# Tuning a helical minibinder against a bacterial VOC family protein

The target is a bacterial protein of the vicinal oxygen chelate (VOC) family. Its binding site spans several strands and their neighboring loops, and the binder is an 82-residue, three-helix miniprotein.

Target sequence: MARKKQNGKKSTAKSTKKSAAKKSGSSGSRGKAKTPKKASPVKHKGVPSGYTSITPYISVENADQAIDFYRRAFDAKEKGRLSMPDGRIAHAEIQIGNALIMLSDAAPEWNNPGPRQIGGTPVTLHLYVADVDRTFQKAIDAGATVERPVDDQFYGDRMGVLLDPYGHRWSVGTQLEQLTFRQMQTRMEKIFGAE

Starting binder: MSYDEQLAQIERYMEAVREQARDEAAEIRREIREAEREGGEEGRARAEELREELAALYRMLGFALFLLQEMFDYVRRLRAAA

Structure prediction before any mutation:
Amino acid sequence: MARKKQNGKKSTAKSTKKSAAKKSGSSGSRGKAKTPKKASPVKHKGVPSGYTSITPYISVENADQAIDFYRRAFDAKEKGRLSMPDGRIAHAEIQIGNALIMLSDAAPEWNNPGPRQIGGTPVTLHLYVADVDRTFQKAIDAGATVERPVDDQFYGDRMGVLLDPYGHRWSVGTQLEQLTFRQMQTRMEKIFGAE
Amino acid sequence: MSYDEQLAQIERYMEAVREQARDEAAEIRREIREAEREGGEEGRARAEELREELAALYRMLGFALFLLQEMFDYVRRLRAAA
Repeated sequence: MARKKQNGKKSTAKSTKKSAAKKSGSSGSRGKAKTPKKASPVKHKGVPSGYTSITPYISVENADQAIDFYRRAFDAKEKGRLSMPDGRIAHAEIQIGNALIMLSDAAPEWNNPGPRQIGGTPVTLHLYVADVDRTFQKAIDAGATVERPVDDQFYGDRMGVLLDPYGHRWSVGTQLEQLTFRQMQTRMEKIFGAE
Repeated sequence: MSYDEQLAQIERYMEAVREQARDEAAEIRREIREAEREGGEEGRARAEELREELAALYRMLGFALFLLQEMFDYVRRLRAAA
């Protein structure tokens, strides 16, 4: 079954906020929703809830196993899948942090190759996490290889780069410090000399 | 595998994902009817959540069929060029 029942009993705690959503009619003034998940509709017209304007759609060999890898490495939560009778995935969606990623089984014979069939990738997916050291180790334990070890960067991030078993590249980071551009400039001058 | 056989397989895949989505949608619609029968604020909230799930299911079906159609069209172009 592609859909899981994860409910036991959903508390009714959120009822009041949803019931007010039905008054249409206002052209473009909905922007005052106070809003937790509530990106203003006027900024993202045509973008369905839960998606971003860029939503990655990746191809992977053995997508069922890849979803398990992303769960173990990045705490991905599967949102749904549609599978063919042989177990290959026609379409699936996973959530990592606040972003949705779409994926399918690679089919290079039908012009849907993954990075292993192409022999590389021009794209790196940058993932911010709460604790890059923990995430990096979880990804390695799940089967990723290290392209660049985790280290602190002058701009306040701690980050490294991984290649996943399916050939997709991930830069993973944690912002440790929020710097002004002047603070960054001072650090750059110490590292690269005054220019 | 011949191009005709590949096209037929892709068509079977399209039908299989439609059937899976149809079966899942039927179950969600049954749950919606139960929530609406229960009524009240709790029943309306659950029905709304289920309608969002149903919309998400159909969007996923649309993506699956779109990708399978692109594969079908690719193989058709290869057959035409042979």

All structures and binding outcomes here are computed predictions, not laboratory measurements. Substitutions are always in the binder, and each design is compared with the parent, meaning the best design so far.

## Design 1: Q20Y+E42S+M60I+F63H

In the starting binder, Gln20 hydrogen-bonds to the target backbone at Arg81 and Ser83 and rests on Leu82. Met60 lies across target Gly80, Leu82, His91 and Glu93, while Phe63 covers His91 and Met102. Glu42 only grazes the target.

The design ranks far worse, and no reliable binding pose emerges. Altering three strand-facing residues at once probably disrupts the fit, though their effects cannot be separated.

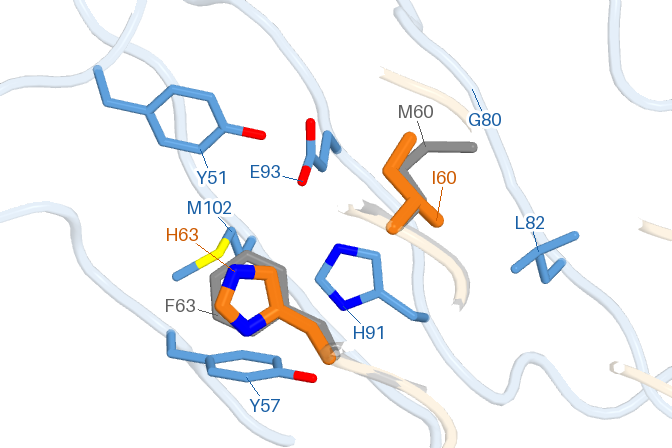
M60I and F63H overlaid on the parent's pose near target Leu82, His91 and Met102, with old side chains gray, new ones orange and target residues blue. These views use one predicted model apiece and draw its polar contacts as dashes; a bond that most other predictions lack is treated as absent in the text.

## Design 2: A64W+M71L

On helix 3, Ala64 sits against target Ala90, and Met71 reaches target Ala107, Trp110 and Asn112.

This pair is expected to be a much weaker binder, with no trustworthy placement on the target. Tryptophan may be too large for the space alanine occupies, but leucine could also contribute.

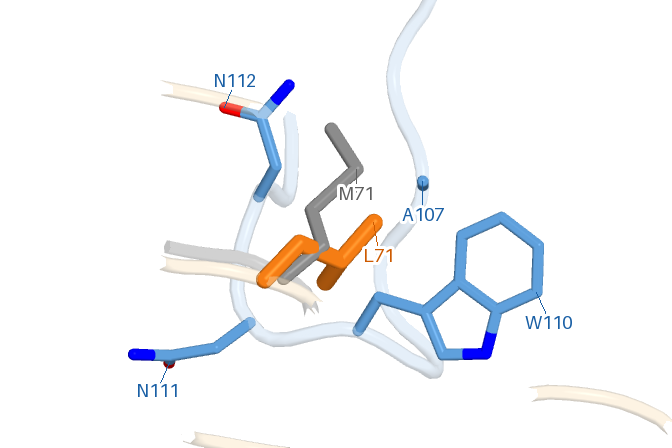
M71L overlaid on the parent's pose beside target Ala107, Trp110 and Asn112.

## Design 3: E41R+E52K+L67P

Leu67, in the middle of helix 3, brushes target Tyr57, Ala90, Ser104 and Asn112. Glu41 skims the target's N-terminal region, and Glu52 has no lasting contact.

The substitutions are predicted to impair binding. The pose shifts, and Pro67 retains only a faint contact with target Tyr57. Proline cannot donate a backbone hydrogen bond, so it plausibly distorts this interface helix.

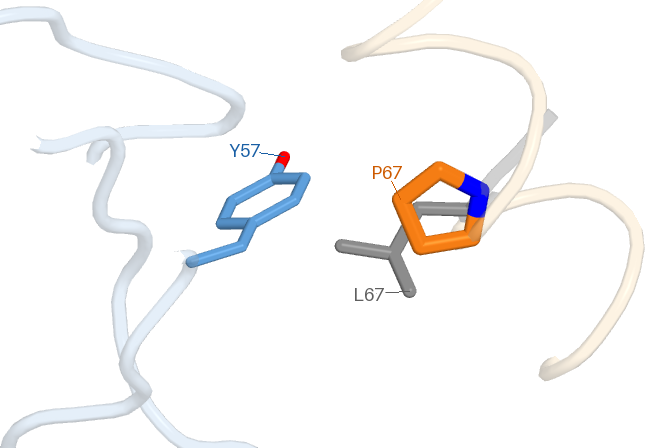
L67P beside target Tyr57.

## Design 4: R22E+A56R

Neither Arg22 on helix 1 nor Ala56, in the loop before helix 3, touches the target consistently.

The design ranks better and becomes the parent. Arg56 lies along target Lys79 and forms a salt bridge with Glu93, while Glu22 stays out of contact. The pose also adjusts, bringing binder Val17 onto target Leu82 and Met84. Arginine's longer reach is a likely contributor, though it is not tested alone.

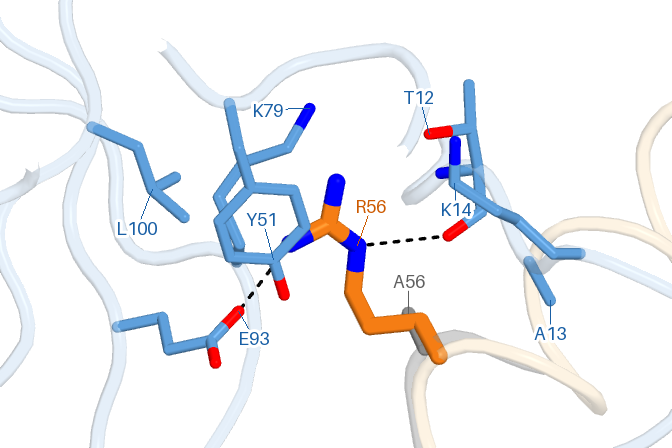
A56R near target Lys79 and Glu93.

## Design 5: Q20M+E52W+Y74A+V75F

Gln20 now hydrogen-bonds to the backbone of target Ser83 and rests on Leu82. Tyr74 and Val75 both meet target Trp110, with Tyr74 also reaching Asn111. Glu52 is outside the interface.

Binding is predicted to be severely impaired, and the complex has no dependable pose. Methionine cannot replace glutamine's hydrogen bond, and alanine removes a ring from beside target Trp110. Either loss could matter.

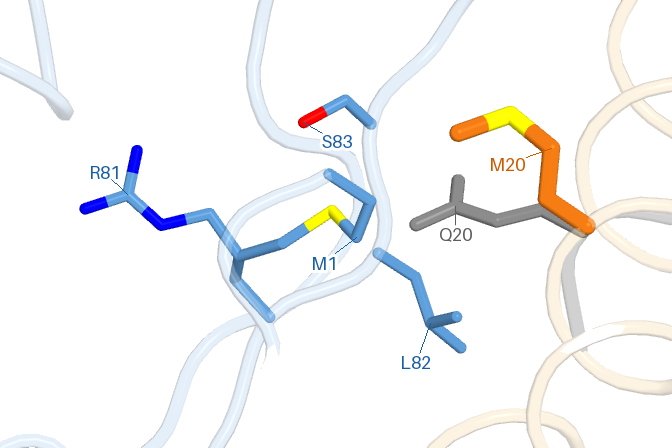
Q20M overlaid on the parent's pose near target Arg81, Leu82 and Ser83.

## Design 6: Q20S+E49D+R51E+M71L

Gln20 holds the target strand at Leu82 and Ser83, and Met71 contacts the loop around target Trp110. Binder Glu49 and Arg51 make no regular contact.

This design ranks far worse and lacks a convincing pose. Serine may be too short to reach the target backbone. However, M71L also appears in design 2, so it remains a suspect.

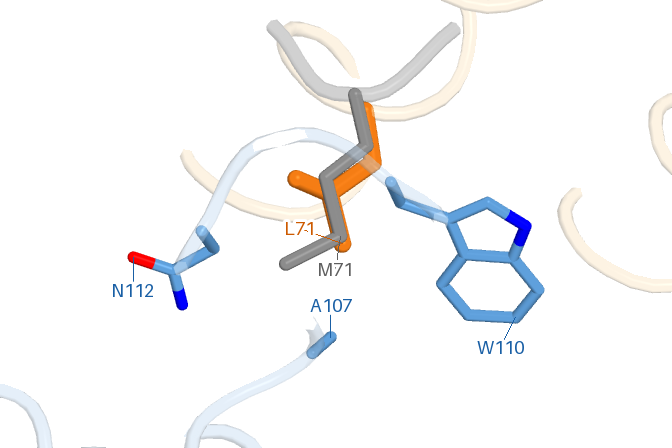
M71L near target Ala107, Trp110 and Asn112.

## Design 7: A55D+R56L

Ala55 has no persistent contact, whereas Arg56 lies against target Lys79 and pairs with Glu93.

The result is expected to be a weaker binder. Leu56 still meets target Lys79 but loses the salt bridge, and binder Met60 slips off target Arg81 and Leu82. A nonpolar side chain may suit this charged patch poorly, or Asp55 may be responsible.

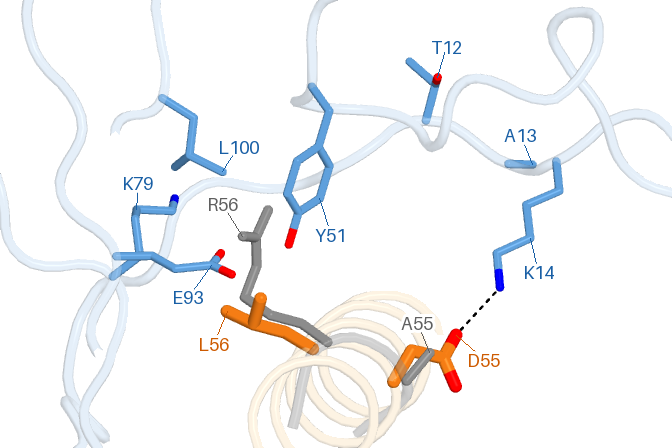
R56L and A55D, with target Tyr51, Lys79 and Glu93.

## Design 8: I10V+L67R

Ile10 leans on target Trp110, and Leu67 lightly touches the area around target Tyr57 and Ala90.

The pair ranks worse. Val10 keeps the tryptophan contact, while Arg67 reaches target Tyr57 and hydrogen-bonds to Asn112. The cost of partly burying a charge may outweigh those gains, and the smaller valine may pack less well.

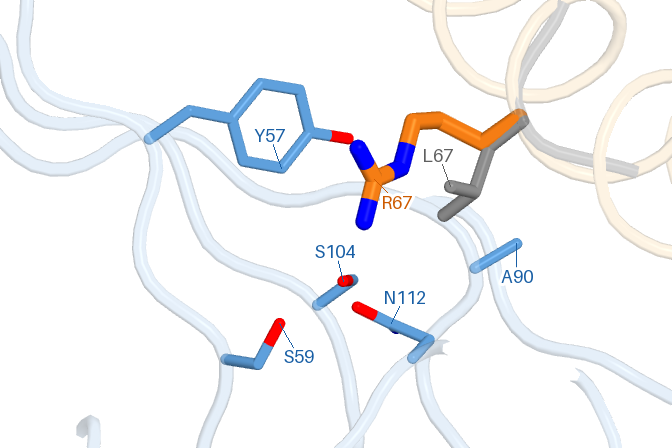
L67R among target Tyr57, Ala90, Ser104 and Asn112.

## Design 9: Y13F+A55F+R56Q

Tyr13 covers target Met84, Pro85, Asp86 and Trp110, hydrogen-bonding to Asp86. Arg56 pairs with target Glu93, and Ala55 is off the interface.

The ranking is essentially unchanged, so the parent stays. Phe13 keeps the packing without the hydrogen bond, Gln56 hydrogen-bonds to target Glu93, and Phe55 finds no partner. Both the tyrosine hydroxyl and the arginine charge appear dispensable here.

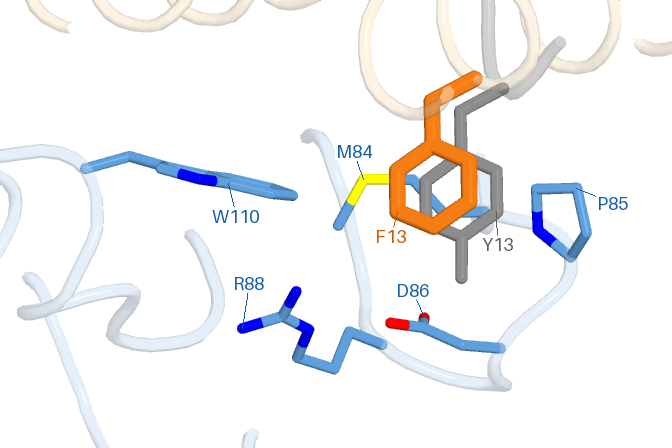
Y13F against target Met84, Pro85, Asp86 and Trp110.

## Design 10: E49Y+Y58W+M71T

Met71 contacts target Ala107, Trp110 and Asn112. Tyr58 just grazes target Lys18, and Glu49 has no stable partner.

The design is expected to be a far weaker binder. Neither new aromatic engages the target, and Thr71 keeps only Trp110. Binder Gln6, Gln9 and Val75 all lose that tryptophan as the pose moves. Threonine, branched next to the backbone, may sit poorly in this helix, although the aromatics could share the blame.

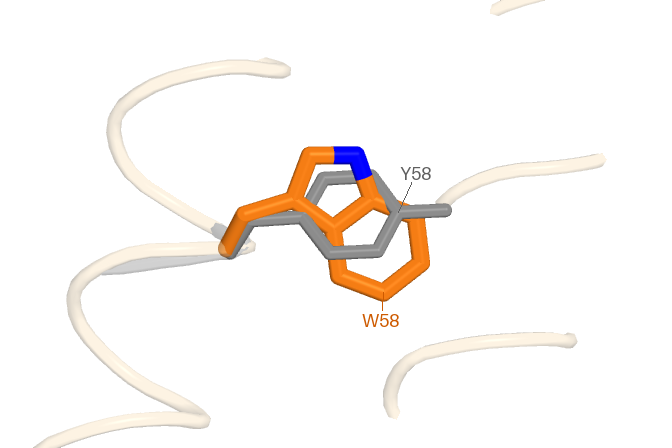
Y58W, with no target residue near enough to draw.

## Design 11: V17I+Y58R+G62D+L67F

Val17 rests on target Leu82 and Met84, while Leu67 sits loosely by target Tyr57, Ala90, Ser104 and Asn112. Tyr58 hardly reaches the target, and Gly62 has no steady contact.

Together these are predicted to improve binding, and all four carry forward. In the shifted pose, Ile17 meets target Ala90 and Phe67 packs against Tyr57, with Arg58 and Asp62 outside the interface. Larger hydrophobic side chains probably fill the space better, and replacing glycine may also steady helix 3.

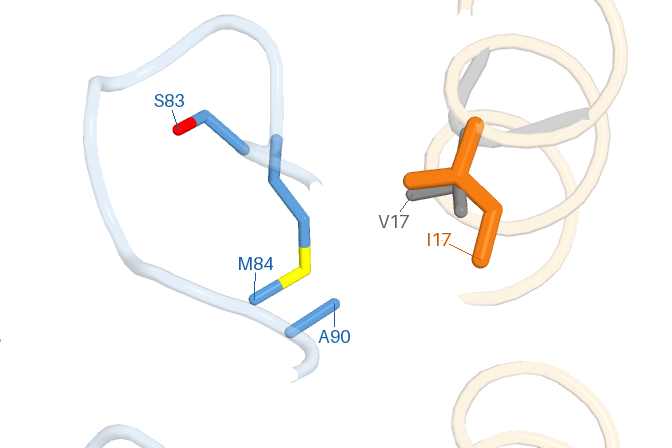
V17I near target Ser83, Met84 and Ala90.

## Design 12: A21I+D23N+E31N+R59Q

Arg59 lies across target Pro48 and Tyr51, and Ala21 brushes target Leu82. Asp23 and Glu31 have no lasting contacts in this parent.

This combination ranks worse. Ile21 gains target Leu82, but binder Leu61 loses it and Ile17 leaves target Ala90. Gln59 keeps only target Tyr51. Glutamine may be too short to span the loop, or isoleucine may displace neighboring contacts.

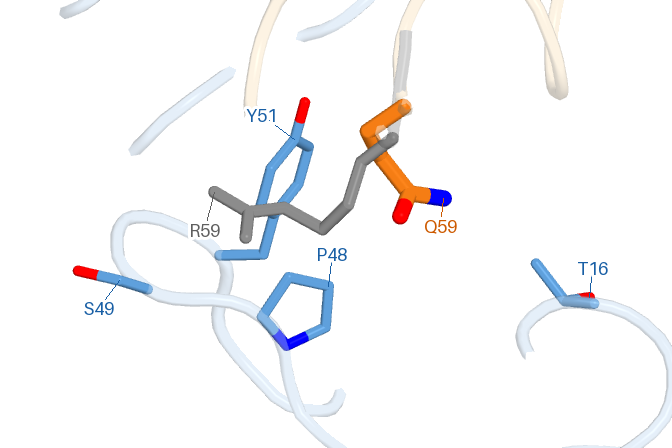
R59Q beside target Pro48, Ser49 and Tyr51.

## Design 13: A25Y+F66D+M71A

Met71 now touches target Trp110 and Asn112. Neither Ala25 nor Phe66 contacts the target consistently.

The design is expected to be a stronger binder and takes over as parent. Ala71 still meets target Trp110, while Tyr25 and Asp66 add no contacts. Binder Ile17 moves from target Ala90 onto Leu82, Ser83 and Met84, and binder Gln6 and Gln9 release Trp110. Small, helix-friendly alanine may permit a better seating that leucine and threonine do not, but its contribution is not isolated.

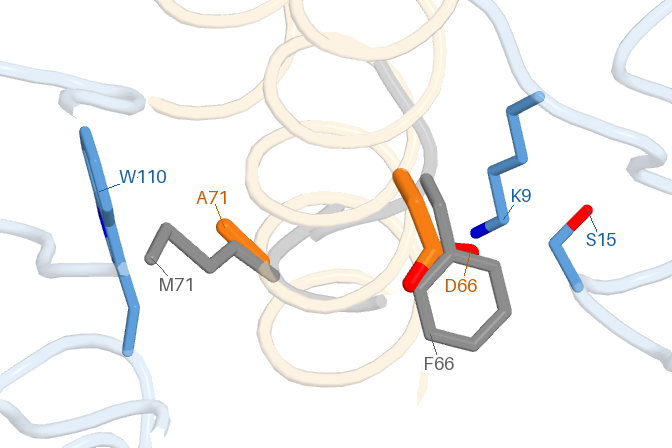
M71A and F66D, with target Lys9, Ser15 and Trp110.

## Design 14: R29I+R56S

Arg56 pairs with target Glu93 but also sits close to the positive charge of Lys79. Arg29 is away from the interface.

Predicted binding is about the same, and the parent is retained. Ser56 only grazes target Glu93, and Ile29 makes no contact. Losing the attraction may be offset by relieving the repulsion, which again suggests the salt bridge is optional.

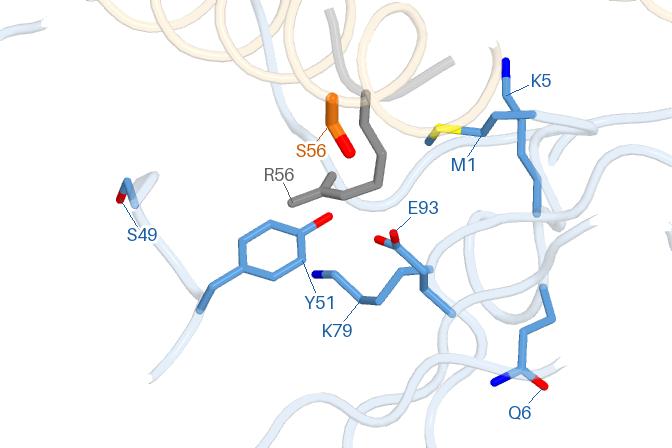
R56S near target Tyr51, Lys79 and Glu93.

## Design 15: Y13L+E24K+L61F

Tyr13 spans target Met84, Pro85, Asp86 and Trp110. Leu61 rests on target Leu82, while Glu24 skims Arg81 and Leu82.

These substitutions are predicted to impair binding. Leu13 loses target Asp86, and Lys24 has no partner. Phe61 stays on target Leu82, but binder Ile17 and Gln20 come off it. Leucine may cover the loop less well than a ring, and the bulkier Phe61 may push helix 1 aside.

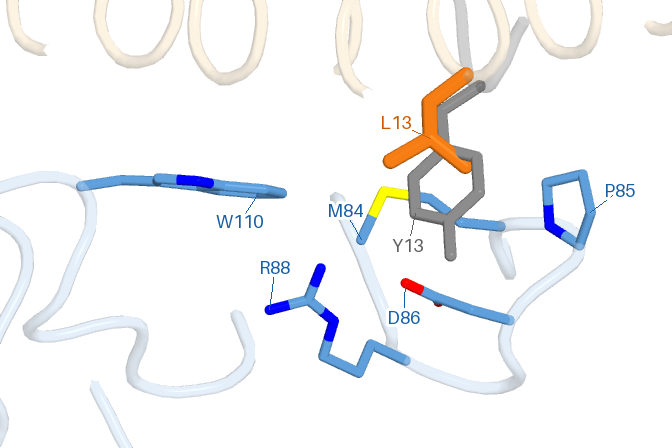
Y13L near target Met84, Pro85, Asp86 and Trp110.

## Design 16: L57N+R58T+F67Y

In this parent, Phe67 nestles among target Met84, Ala90, Ser104 and Trp110. Binder Leu57 brushes target Gly8 and Leu82, and Arg58 has no regular contact.

The design ranks about level, leaving the parent in place. Tyr67 preserves the packing and adds a hydrogen bond to the backbone of target Asp105. Asn57 reaches target Met1, but binder Met60 loses target Leu82. Either ring seems acceptable at position 67.

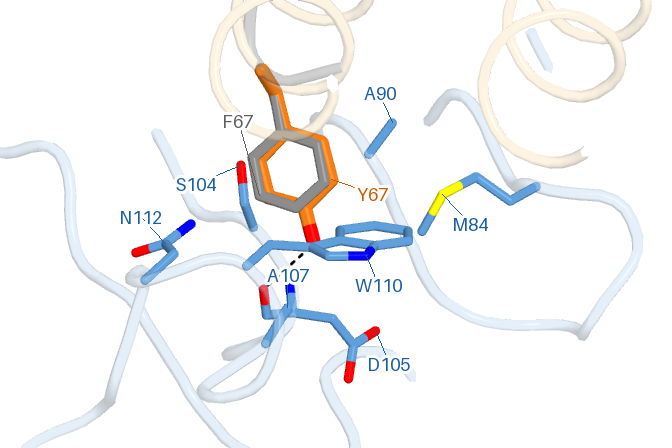
F67Y among target Met84, Ala90, Ser104, Asp105 and Trp110.

## Design 17: A21L+R58M+R59H+Y74H

Arg59 covers target Pro48 and hydrogen-bonds to Tyr51, while Tyr74 lies along target Glu109, Trp110 and Asn111. Ala21 just reaches target Leu82, and Arg58 is unengaged.

A weaker binder is expected, and it adopts a different pose. His59 keeps arginine's contacts, Leu21 packs against target Leu82, and His74 loses only Glu109. These small differences do not clearly explain the decline.

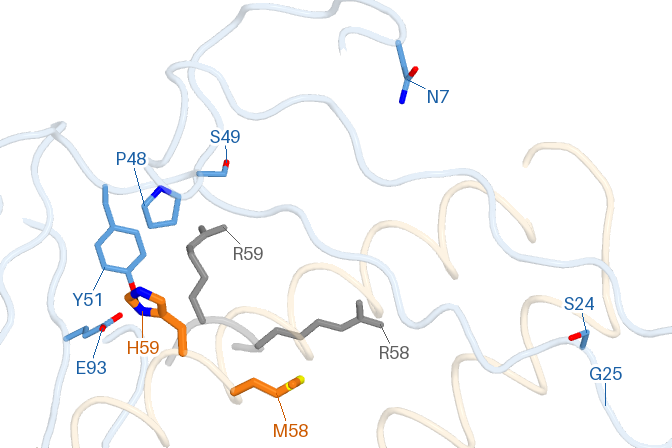
R59H and R58M, with target Pro48, Tyr51 and Glu93.

## Design 18: Y13W+R59T+M60D+F67L

Tyr13 and Phe67 both contact target Met84 and Trp110. Arg59 spans target Pro48 and Tyr51, and Met60 stretches over target Gly80, Arg81, Leu82, His91 and Glu93.

The design ranks worse. Trp13 keeps its packing but loses the hydrogen bond, Thr59 scarcely reaches the target, and Leu67 retains only target Trp110. Asp60 places a negative charge beside target Glu93, whose salt bridge to binder Arg56 disappears. Repulsion and lost packing probably both contribute.

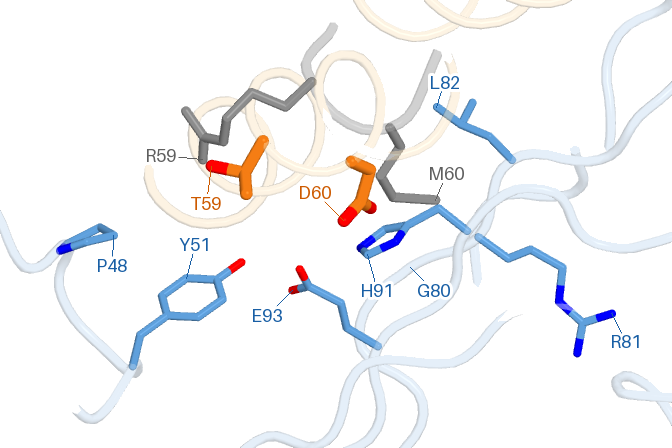
M60D and R59T near target Tyr51, Leu82, His91 and Glu93.

## What this target wants from a binder

The best overall is design 13, carrying V17I+R22E+A25Y+A56R+Y58R+G62D+F66D+L67F+M71A. It ranks far better than the start, and its interface is predicted with confidence.

Final binder: MSYDEQLAQIERYMEAIREQAEDEYAEIRREIREAEREGGEEGRARAEELREELARLRRMLDFALDFLQEAFDYVRRLRAAA

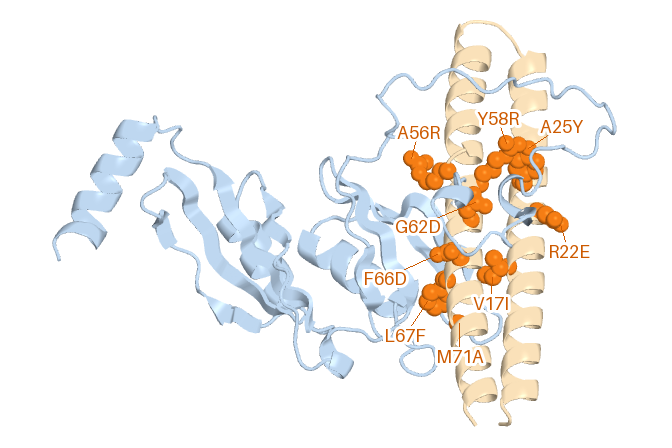
The final complex, with the target pale blue, the binder pale orange and side chains that differ from the start as orange spheres.

Because substitutions always come in groups, preferences at single positions are inferences. The predictions favor hydrophobic coverage of the target's strands by binder Ile17, Met60, Leu61, Phe63 and a small Ala64. They also favor surrounding target Trp110 with binder Ile10, Leu68, Ala71 and Tyr74, plus phenylalanine or tyrosine at positions 13 and 67.

Among the binder's polar residues, Gln20 is worth keeping for its hydrogen bond to the target backbone, since every design replacing it loses a reliable pose. Arg59 is favored against target Pro48 and Tyr51. Position 56 appears flexible, accepting arginine, glutamine or serine near target Glu93.

The predictions argue against proline or arginine at binder position 67, an acid at 60, tryptophan at 64, leucine or threonine at 71, and larger side chains at 21. They favor preserving the packing around target Leu82, Met84 and Trp110 over adding an isolated hydrogen bond.